Q: The target is a tetratricopeptide repeat protein from Actinomycetes.

Target sequence: MLGGDHPGTLITRGNLAAGRGRAGDAAGAVAAYEETLADYERVLGSDHPDTLTIRRNLAAWRERLAGA

Starting minibinder: SPEEEREFIRSQEEALREQREIVRQIQRSKDPSERARLLLKLFEVVRKSNEVVLRTGFGKPIEPDPEEMKKQIDELIAQ

The two are predicted to dock like this:
């Protein structure tokens, strides 16, 4: 219900996504990064450095998932 | 190690639950001083969570931007 749209919760959500990917759940990582990216774009804007970092991480996990 | 990965995930899940609860408390509070105190508490939880990420090296974490976090606090307090 209440989204995690405060910048602090967005950071932890990204860290969790990375951890899930490292634990072998690349699809889970991609899904979590997609949700996180949408919130980053809404809260901070598409050009914000943190938003760009999320976009890069998402792309990396998408490549890992596609290569699997 | 799989055990370290599971502990990392648990630590981040716990931190996320705590952060969301603090955000809910901020949203319900009408006292500016209480809101400011809760925001500082939120920063501390985030900082501790990020220290775990940096220490373990799991993934490429997003580093907190102190200026952006201060801006968000100032905006919440101004409301």
């Amino acid at each position: 219900m209440l989204g995690g749209d405060h910048p602090g919760t967005l950071i932890t959500r990204g860290n969790l996504a990375a951890g899930r990917g490292r634990a072998g759940d690349a699809a889970g990582a991609v899904a979590a990064y997609e949700e996180t990216l949408a919130d980053y774009e809404r809260v901070l804007g598409s050009d914000h450095p943190d938003t760009l970092t999320i976009r890069r991480n998402l792309a990396a996990w998408r490549e890992r998932l596609a290569g699997a | 190690s799989p055990e370290e990965e599971r502990e990392f995930i648990r630590s981040q899940e716990e931190a996320l639950r705590e952060q969301r609860e603090i955000v809910r408390q901020i949203q319900r509070s009408k006292d500016p001083s209480e809101r400011a105190r809760l925001l500082l508490k939120l920063f501390e939880v985030v900082r501790k969570s990020n220290e775990v990420v940096l220490r373990t090296g799991f993934g490429k974490p997003i580093e907190p931007d102190p200026e952006e976090m201060k801006k968000q606090i100032d905006e919440l307090i101004a409301q």

All structures and outcomes here are computed predictions, with no experimental test behind them.

What happens when binder Arg20 goes to Lys and Ile62 to Leu?

A: The mutant is predicted to be neutral, so the starting design remains the template. Lys20, in helix 1, avoids the old arginine's close approach to the like-charged target Arg13. In the loop, Leu62 keeps target Ile11 but loses target Tyr40, Asp50 and Ile54. Less repulsion may offset less packing.

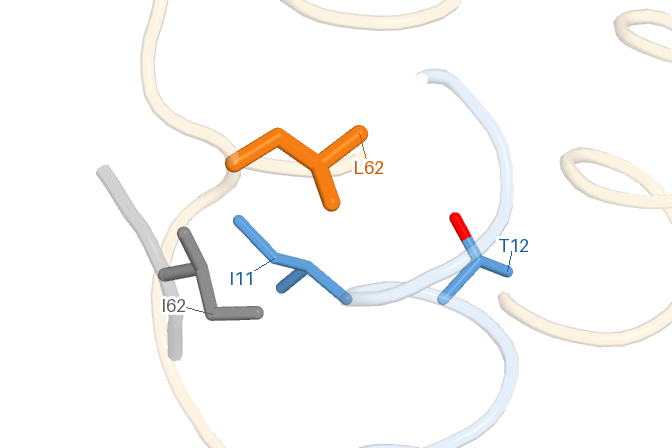
Ile62 to Leu beside target Ile11 and Thr12, with the old side chain in gray overlaid on the new pose, the new one in orange and target residues in blue. Throughout, dashed lines are the polar contacts of just the one model drawn; the text counts only contacts that most of the models share.

Q: What about Glu5 to Arg with Gln19 to Val, both in helix 1?

A: The predicted effect is negative, and the template stays. Glu5 lies against target Ala23, while Gln19 packs against target Thr9 and Thr12 and hydrogen bonds to the latter. A valine side chain cannot make that bond, but the mutant has no reliable placement, so this explanation is an inference.

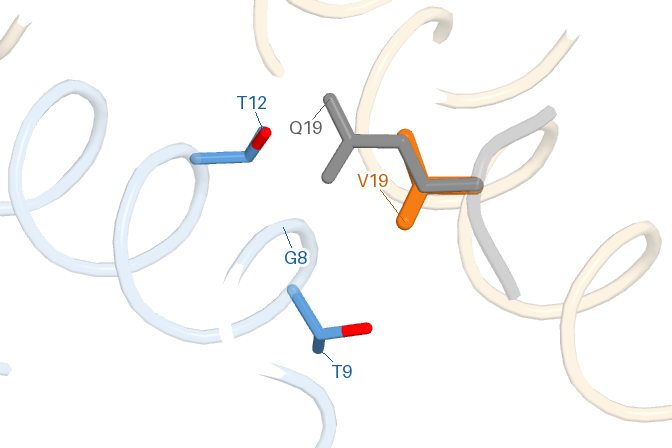
Gln19 to Val, with target Gly8, Thr9 and Thr12.

Q: And Gln19 to Asn, with Val53 to Gln in helix 2?

A: This mutant is inferior by the score and is dropped. Its position on the target is uncertain. Asparagine may be too short to preserve the bond to target Thr12, though replacing Val53, which rests against target Asn15, could also be responsible.

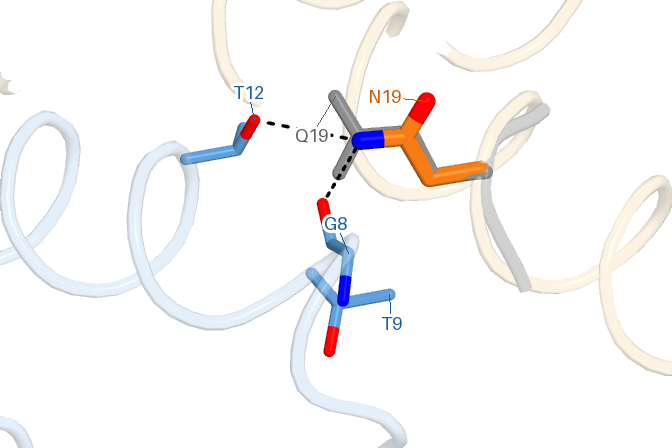
Gln19 to Asn, with target Gly8, Thr9 and Thr12.

Q: How do Glu13 to Trp and Arg24 to Ile fare in helix 1?

A: They are predicted to be deleterious and are not kept. Glu13 touches target Leu16 and forms a salt bridge with target Arg20, whereas Arg24 has no consistent partner. Losing the charge pair is a plausible cause, although no dependable pose emerges to confirm it.

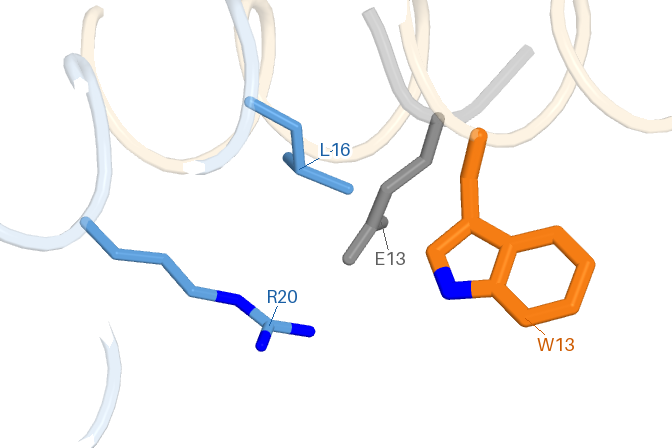
Glu13 to Trp near target Leu16 and Arg20.

Q: What comes of Phe8 to Asn and Ala15 to Ser, in the same helix?

A: The predicted effect is positive, making this the new template. Phe8 gives up its packing against target Asn15 and Gly19, and neither new side chain holds a steady contact. Elsewhere, binder Glu5, Phe58 and Ile62 pick up target Arg22, Trp61 and Thr53, respectively, while the Glu13 salt bridge disappears. The benefit may therefore be indirect.

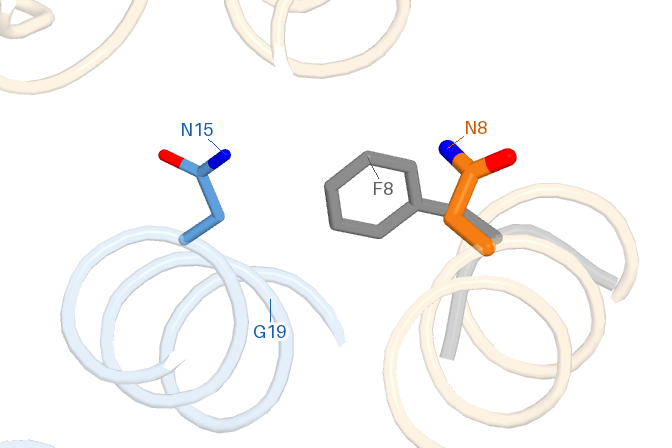
Phe8 to Asn beside target Asn15 and Gly19.

Q: What about Arg20 to Ala with Thr56 to Asp?

A: The pair is predicted to be strongly deleterious, so the template holds. In this template, binder Arg20 forms a salt bridge with target Asp5, and Thr56 in helix 2 has a backbone hydrogen bond with target Arg22. Alanine cannot supply the bridge, which may help explain why the mutant lacks a convincing pose.

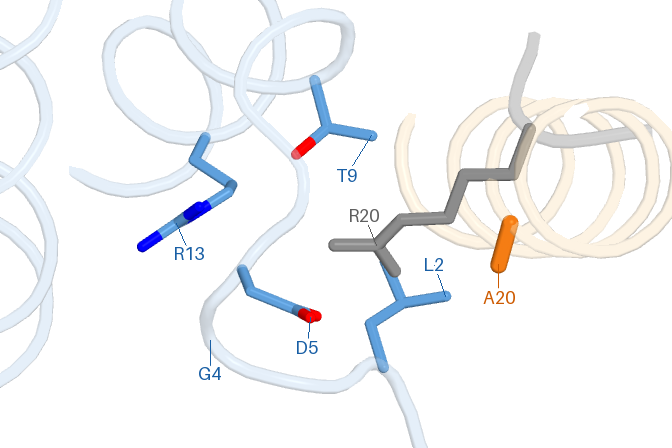
Arg20 to Ala among target Leu2, Gly4, Asp5, Thr9 and Arg13.

Q: Suppose Asn8 goes back to Phe, and loop residue Phe58 to Leu?

A: That is superior by the score, and both carry forward. Phe8 again covers target Asn15. The smaller Leu58 loses target Trp61 and Arg64 but retains its packing and backbone hydrogen bond with target Arg22. Binder Gln12 gains a hydrogen bond to target Asn15, and Glu13 recovers its salt bridge. These gains may outweigh some lost packing, but neither mutation can be credited alone.

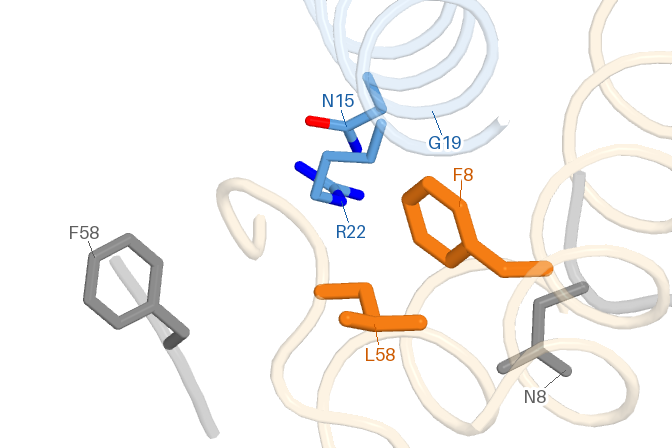
Phe58 to Leu and Asn8 to Phe in overlay, with target Asn15, Gly19 and Arg22.

Q: How about Leu16 to Pro with Arg20 to Ile?

A: The predicted effect is strongly negative, and neither is kept. The mutant cannot be placed with confidence. Binder Leu16 normally lies against target Thr9 and Arg13, and proline, lacking a backbone amide hydrogen, probably distorts helix 1. Isoleucine also has no charge to pair with target Asp5.

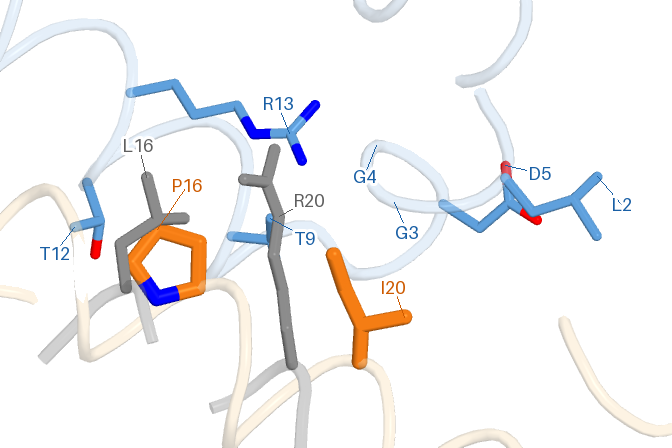
Arg20 to Ile and Leu16 to Pro, with target residues including Asp5, Thr9 and Arg13.

Q: And Arg20 to Lys together with Leu58 to Trp?

A: This is inferior by the score, leaving the template unchanged. Lysine keeps the charge but loses the bridge to target Asp5, only grazing target Gly4 and Thr9. Trp58 still meets target Arg22, without the backbone hydrogen bond. The binder shifts, and Glu5 loses its salt bridge to that same arginine. Lysine may have been tolerated earlier because the starting design had no Asp5 bridge to lose.

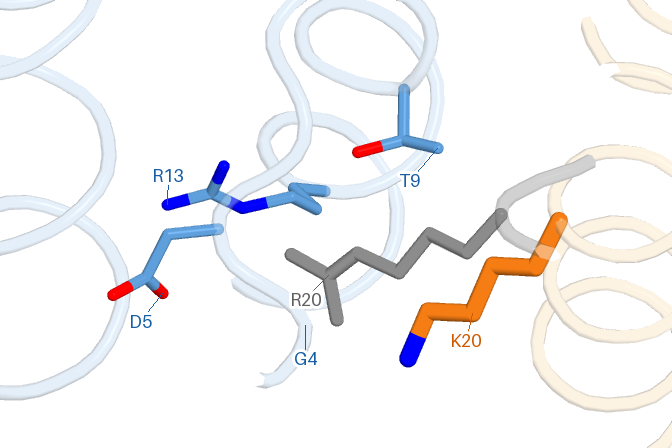
Arg20 to Lys near target Gly4, Asp5, Thr9 and Arg13.

Q: What do Phe8 to Leu and Leu58 to Ser do?

A: They are predicted to be highly deleterious and are discarded. Both shrink side chains that cover the target, at its Asn15 and Arg22 respectively. Thinner packing could be the cause, but the modelled arrangement is too uncertain to tell.

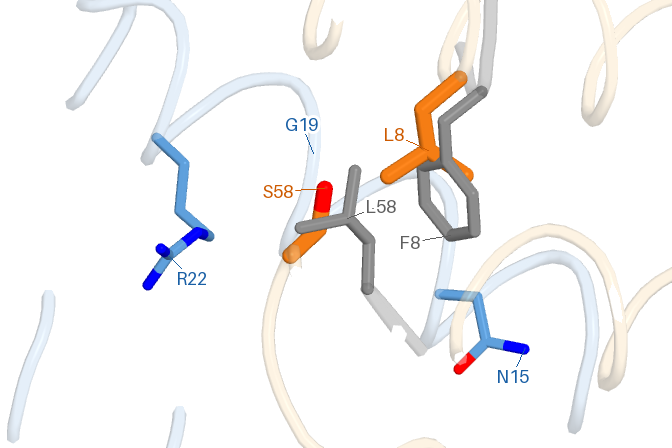
Leu58 to Ser and Phe8 to Leu, with target Asn15, Gly19 and Arg22.

Q: What about Val46 to Ile in helix 2 and Glu63 to Asp in the loop?

A: This mutant is far superior by the score and becomes the template. Position 46 only brushes target His6 before and after, and position 63 has no stable contact either way. Binder Ile62 gains target Gly8, while Leu42 loses target His6 and Gln19 loses a hydrogen bond to target Thr9. The contacts do not explain so large a gain.

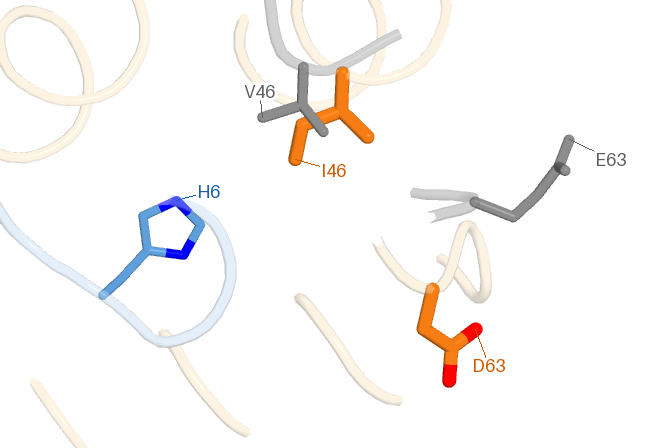
Val46 to Ile and Glu63 to Asp, with target His6.

Q: How does Arg20 to Glu fare, alongside Lys70 to Ala in helix 3?

A: The predicted effect is large and negative, so the template stands. Glu20 turns the repulsion from target Arg13 into a salt bridge, but gives up target Asp5 and Gly4. Binder Gln19 also loses its hydrogen bond to target His6. Position 70 has no steady contact in either form, which suggests, without proving, that target Asp5 is the more valuable partner for position 20.

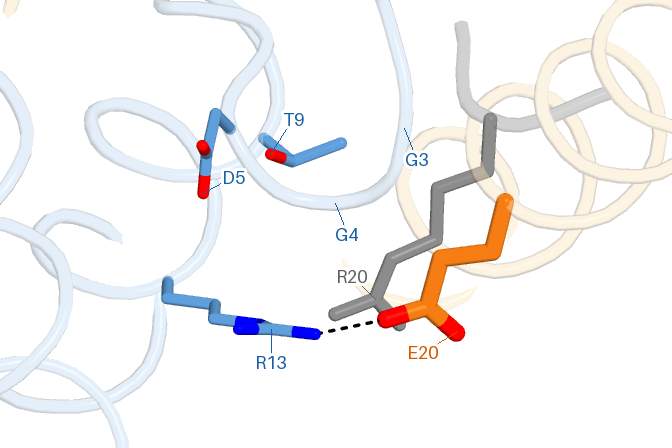
Arg20 to Glu among target Gly3, Gly4, Asp5, Thr9 and Arg13.

Q: And Val23 to Asp in helix 1, with Lys60 to Tyr in the loop?

A: By the score it is far inferior, and it is set aside. Val23 sits against target Gly4 and His6; aspartate hydrogen bonds to that histidine's backbone but loses the glycine. Tyr60 keeps a backbone hydrogen bond with target Asn15, yet trades target Ile11 and a salt bridge with target Asp50 for packing against target Asn57. The binder moves, and the new contacts apparently fail to compensate.

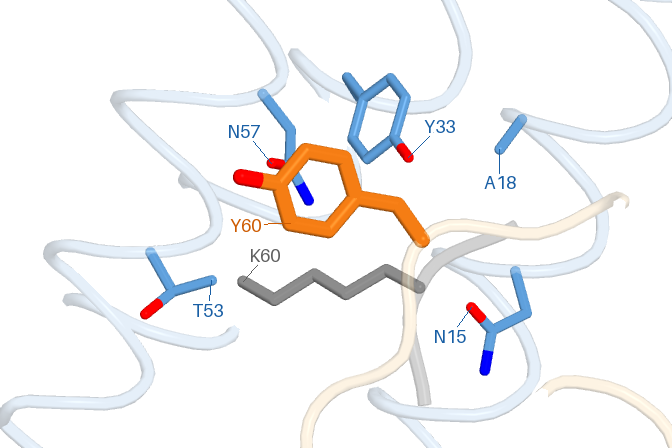
Lys60 to Tyr in overlay, with target Asn15, Ala18, Tyr33, Thr53 and Asn57.

Q: What happens with Phe8 to Ser and Val23 to Lys?

A: They are predicted to be strongly deleterious, and the template is retained. Ser8 loses the ring's contact with target Asn15, and Lys23 exchanges packing on target Gly4 and His6 for a hydrogen bond to target Thr9. In the altered pose, binder Gln12 and Gln19 lose their bonds to target Asn15 and His6, respectively. Position 23 may prefer a nonpolar residue to either charge, though neither replacement is tested alone.

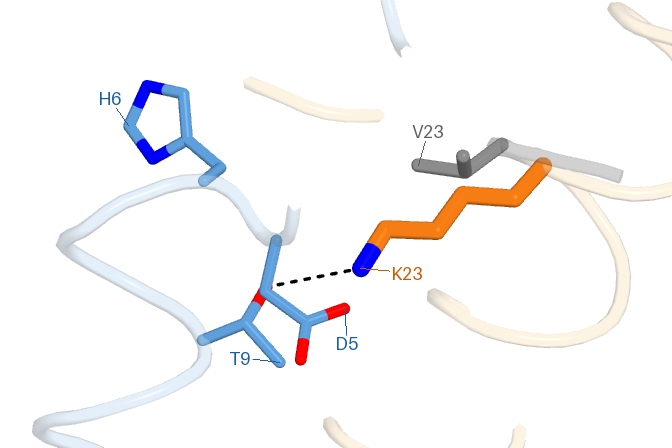
Val23 to Lys in overlay, with target Asp5, His6 and Thr9.

Q: What about Leu39 to Phe in helix 2 and Met69 to Leu in helix 3?

A: The pair is predicted to be beneficial and joins the template. Neither original residue contacts the target steadily, nor does Phe39, and Leu69 only just reaches target His6. Better packing within the binder is conceivable, but the interface offers little explanation.

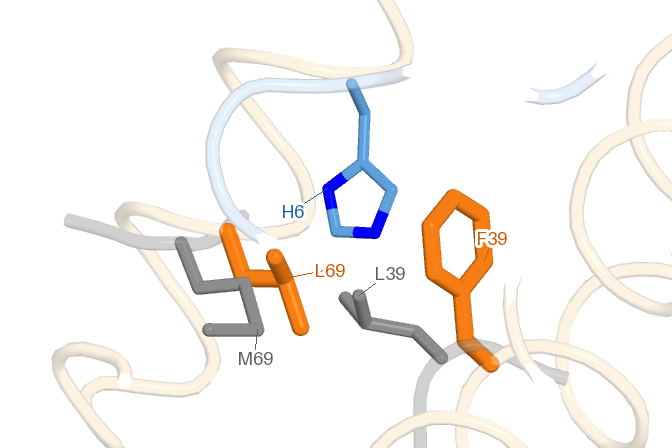
Met69 to Leu and Leu39 to Phe, with target His6.

Q: How do Glu13 to Gln and Ile62 to Met compare?

A: Their predicted effect is negative, so neither carries forward. Gln13 still lies against target Leu16 but, being uncharged, loses the salt bridge with target Arg20. Met62 touches target Gly8 and Ile11 just as isoleucine does, making the missing charge the likelier cause.

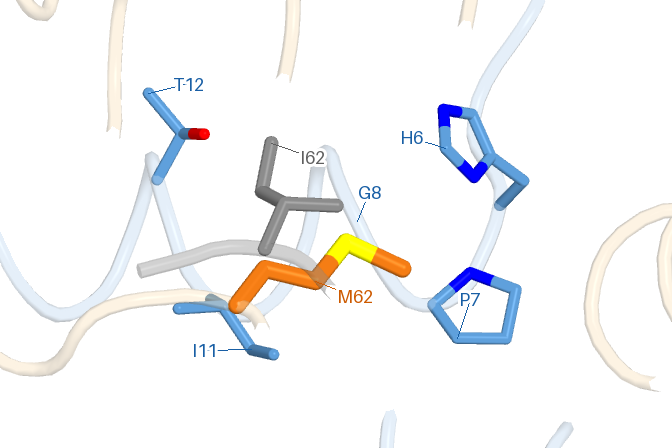
Ile62 to Met near target His6, Pro7, Gly8, Ile11 and Thr12.

Q: And Ile9 to His with Ser15 to Leu, in helix 1?

A: The mutant is far inferior by the score and is not adopted. Ile9 packs against target Gly19, where the absence of a side chain leaves room for a nonpolar group. His9 merely skims that spot, and Leu15 brushes target Leu16. The binder repositions: helix 2 gains hydrogen bonds to target Asn15, while Phe8 loses its packing and Gln12 its bond there, seemingly a poor exchange.

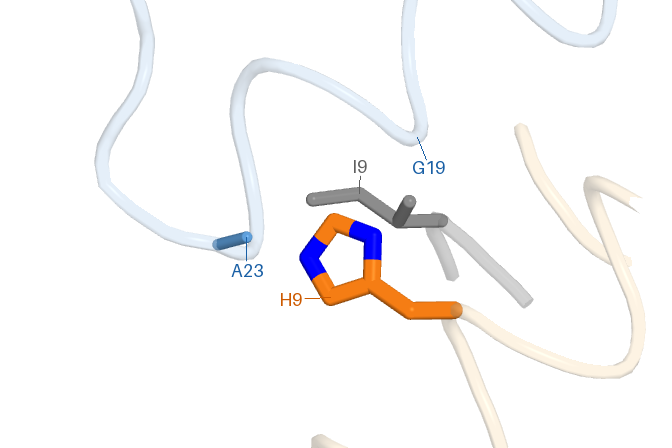
Ile9 to His in overlay, with target Gly19 and Ala23.

Q: What follows from Glu5 to Arg with Ile9 to Ala?

A: A strongly negative effect is predicted, and the template stays. No trustworthy pose results. Glu5 pairs with target Arg22 in the template, so arginine could bring repulsion, while alanine probably covers target Gly19 less well than isoleucine.

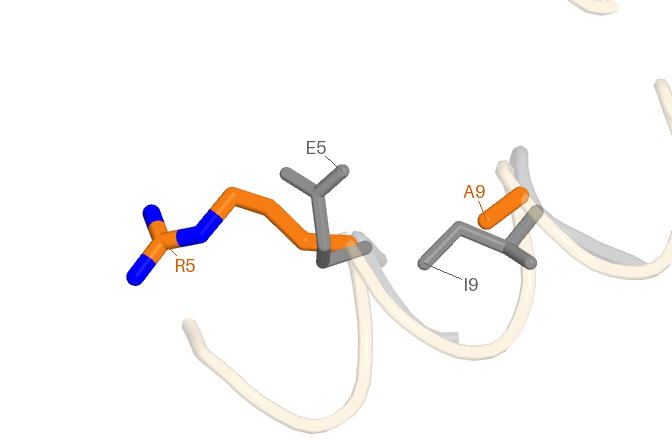
Glu5 to Arg and Ile9 to Ala, with no target residue near enough to draw.

Q: What about Glu13 to Trp with Arg24 to Tyr?

A: This is predicted to be deleterious and is not kept. Trp13 preserves contact with target Leu16 but forfeits the bridge to target Arg20. Binder Arg24 now hydrogen bonds to the backbone of target Gly3, whereas tyrosine only grazes target Gly4. Aromatic bulk seems a poor substitute for these polar interactions.

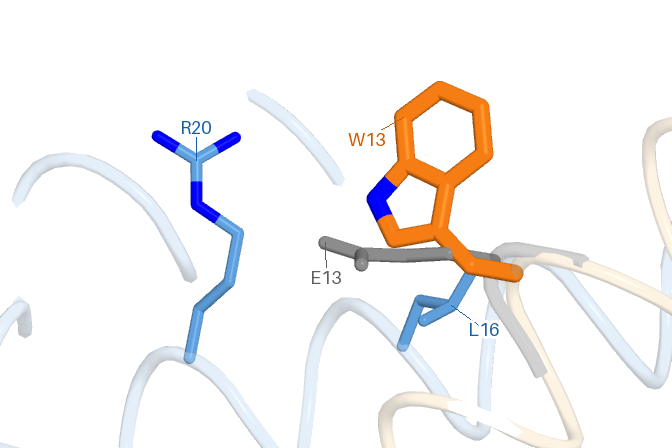
Glu13 to Trp beside target Leu16 and Arg20.

Q: Which design is best overall?

A: It is the template carrying Ala15 to Ser, Leu39 to Phe, Val46 to Ile, Phe58 to Leu, Glu63 to Asp and Met69 to Leu. It is far superior to the start by the score, with a confidently predicted interface.

Final sequence: SPEEEREFIRSQEESLREQREIVRQIQRSKDPSERARLFLKLFEVIRKSNEVVLRTGLGKPIDPDPEELKKQIDELIAQ

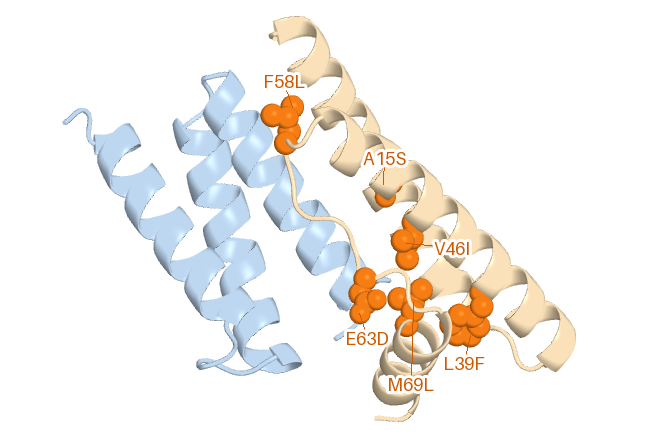
The whole final complex, with the target pale blue, the binder pale orange and side chains that differ from the start as orange spheres.

Q: What does this target want from a binder?

A: The predictions favor matched charges along helix 1: Glu5 for target Arg22, Glu13 for target Arg20, and binder Arg20 for target Asp5. They favor hydrogen bonds from Gln12 to target Asn15, from Gln19 to target His6, Thr9 and Thr12, and from Arg24 to the backbone of target Gly3. Between these, the binder's nonpolar Phe8, Ile9, Leu16 and Val23 provide packing.

In the binder's loop, Leu58 suits target Arg22, Lys60 pairs with target Asp50, and Ile62 covers target Gly8 and Ile11. Helix 3 adds Gln72, Ile73 and Leu76 around target Met1, His6 and Pro7.

Because the mutations come in pairs, preferences at single positions remain inferences. On that footing, the predictions favor conservative changes at the margins of the interface, and disfavor removing or reversing paired charges, shortening Gln19, replacing Ile9 with a small or polar residue, charging position 23, or putting proline in the middle of helix 1.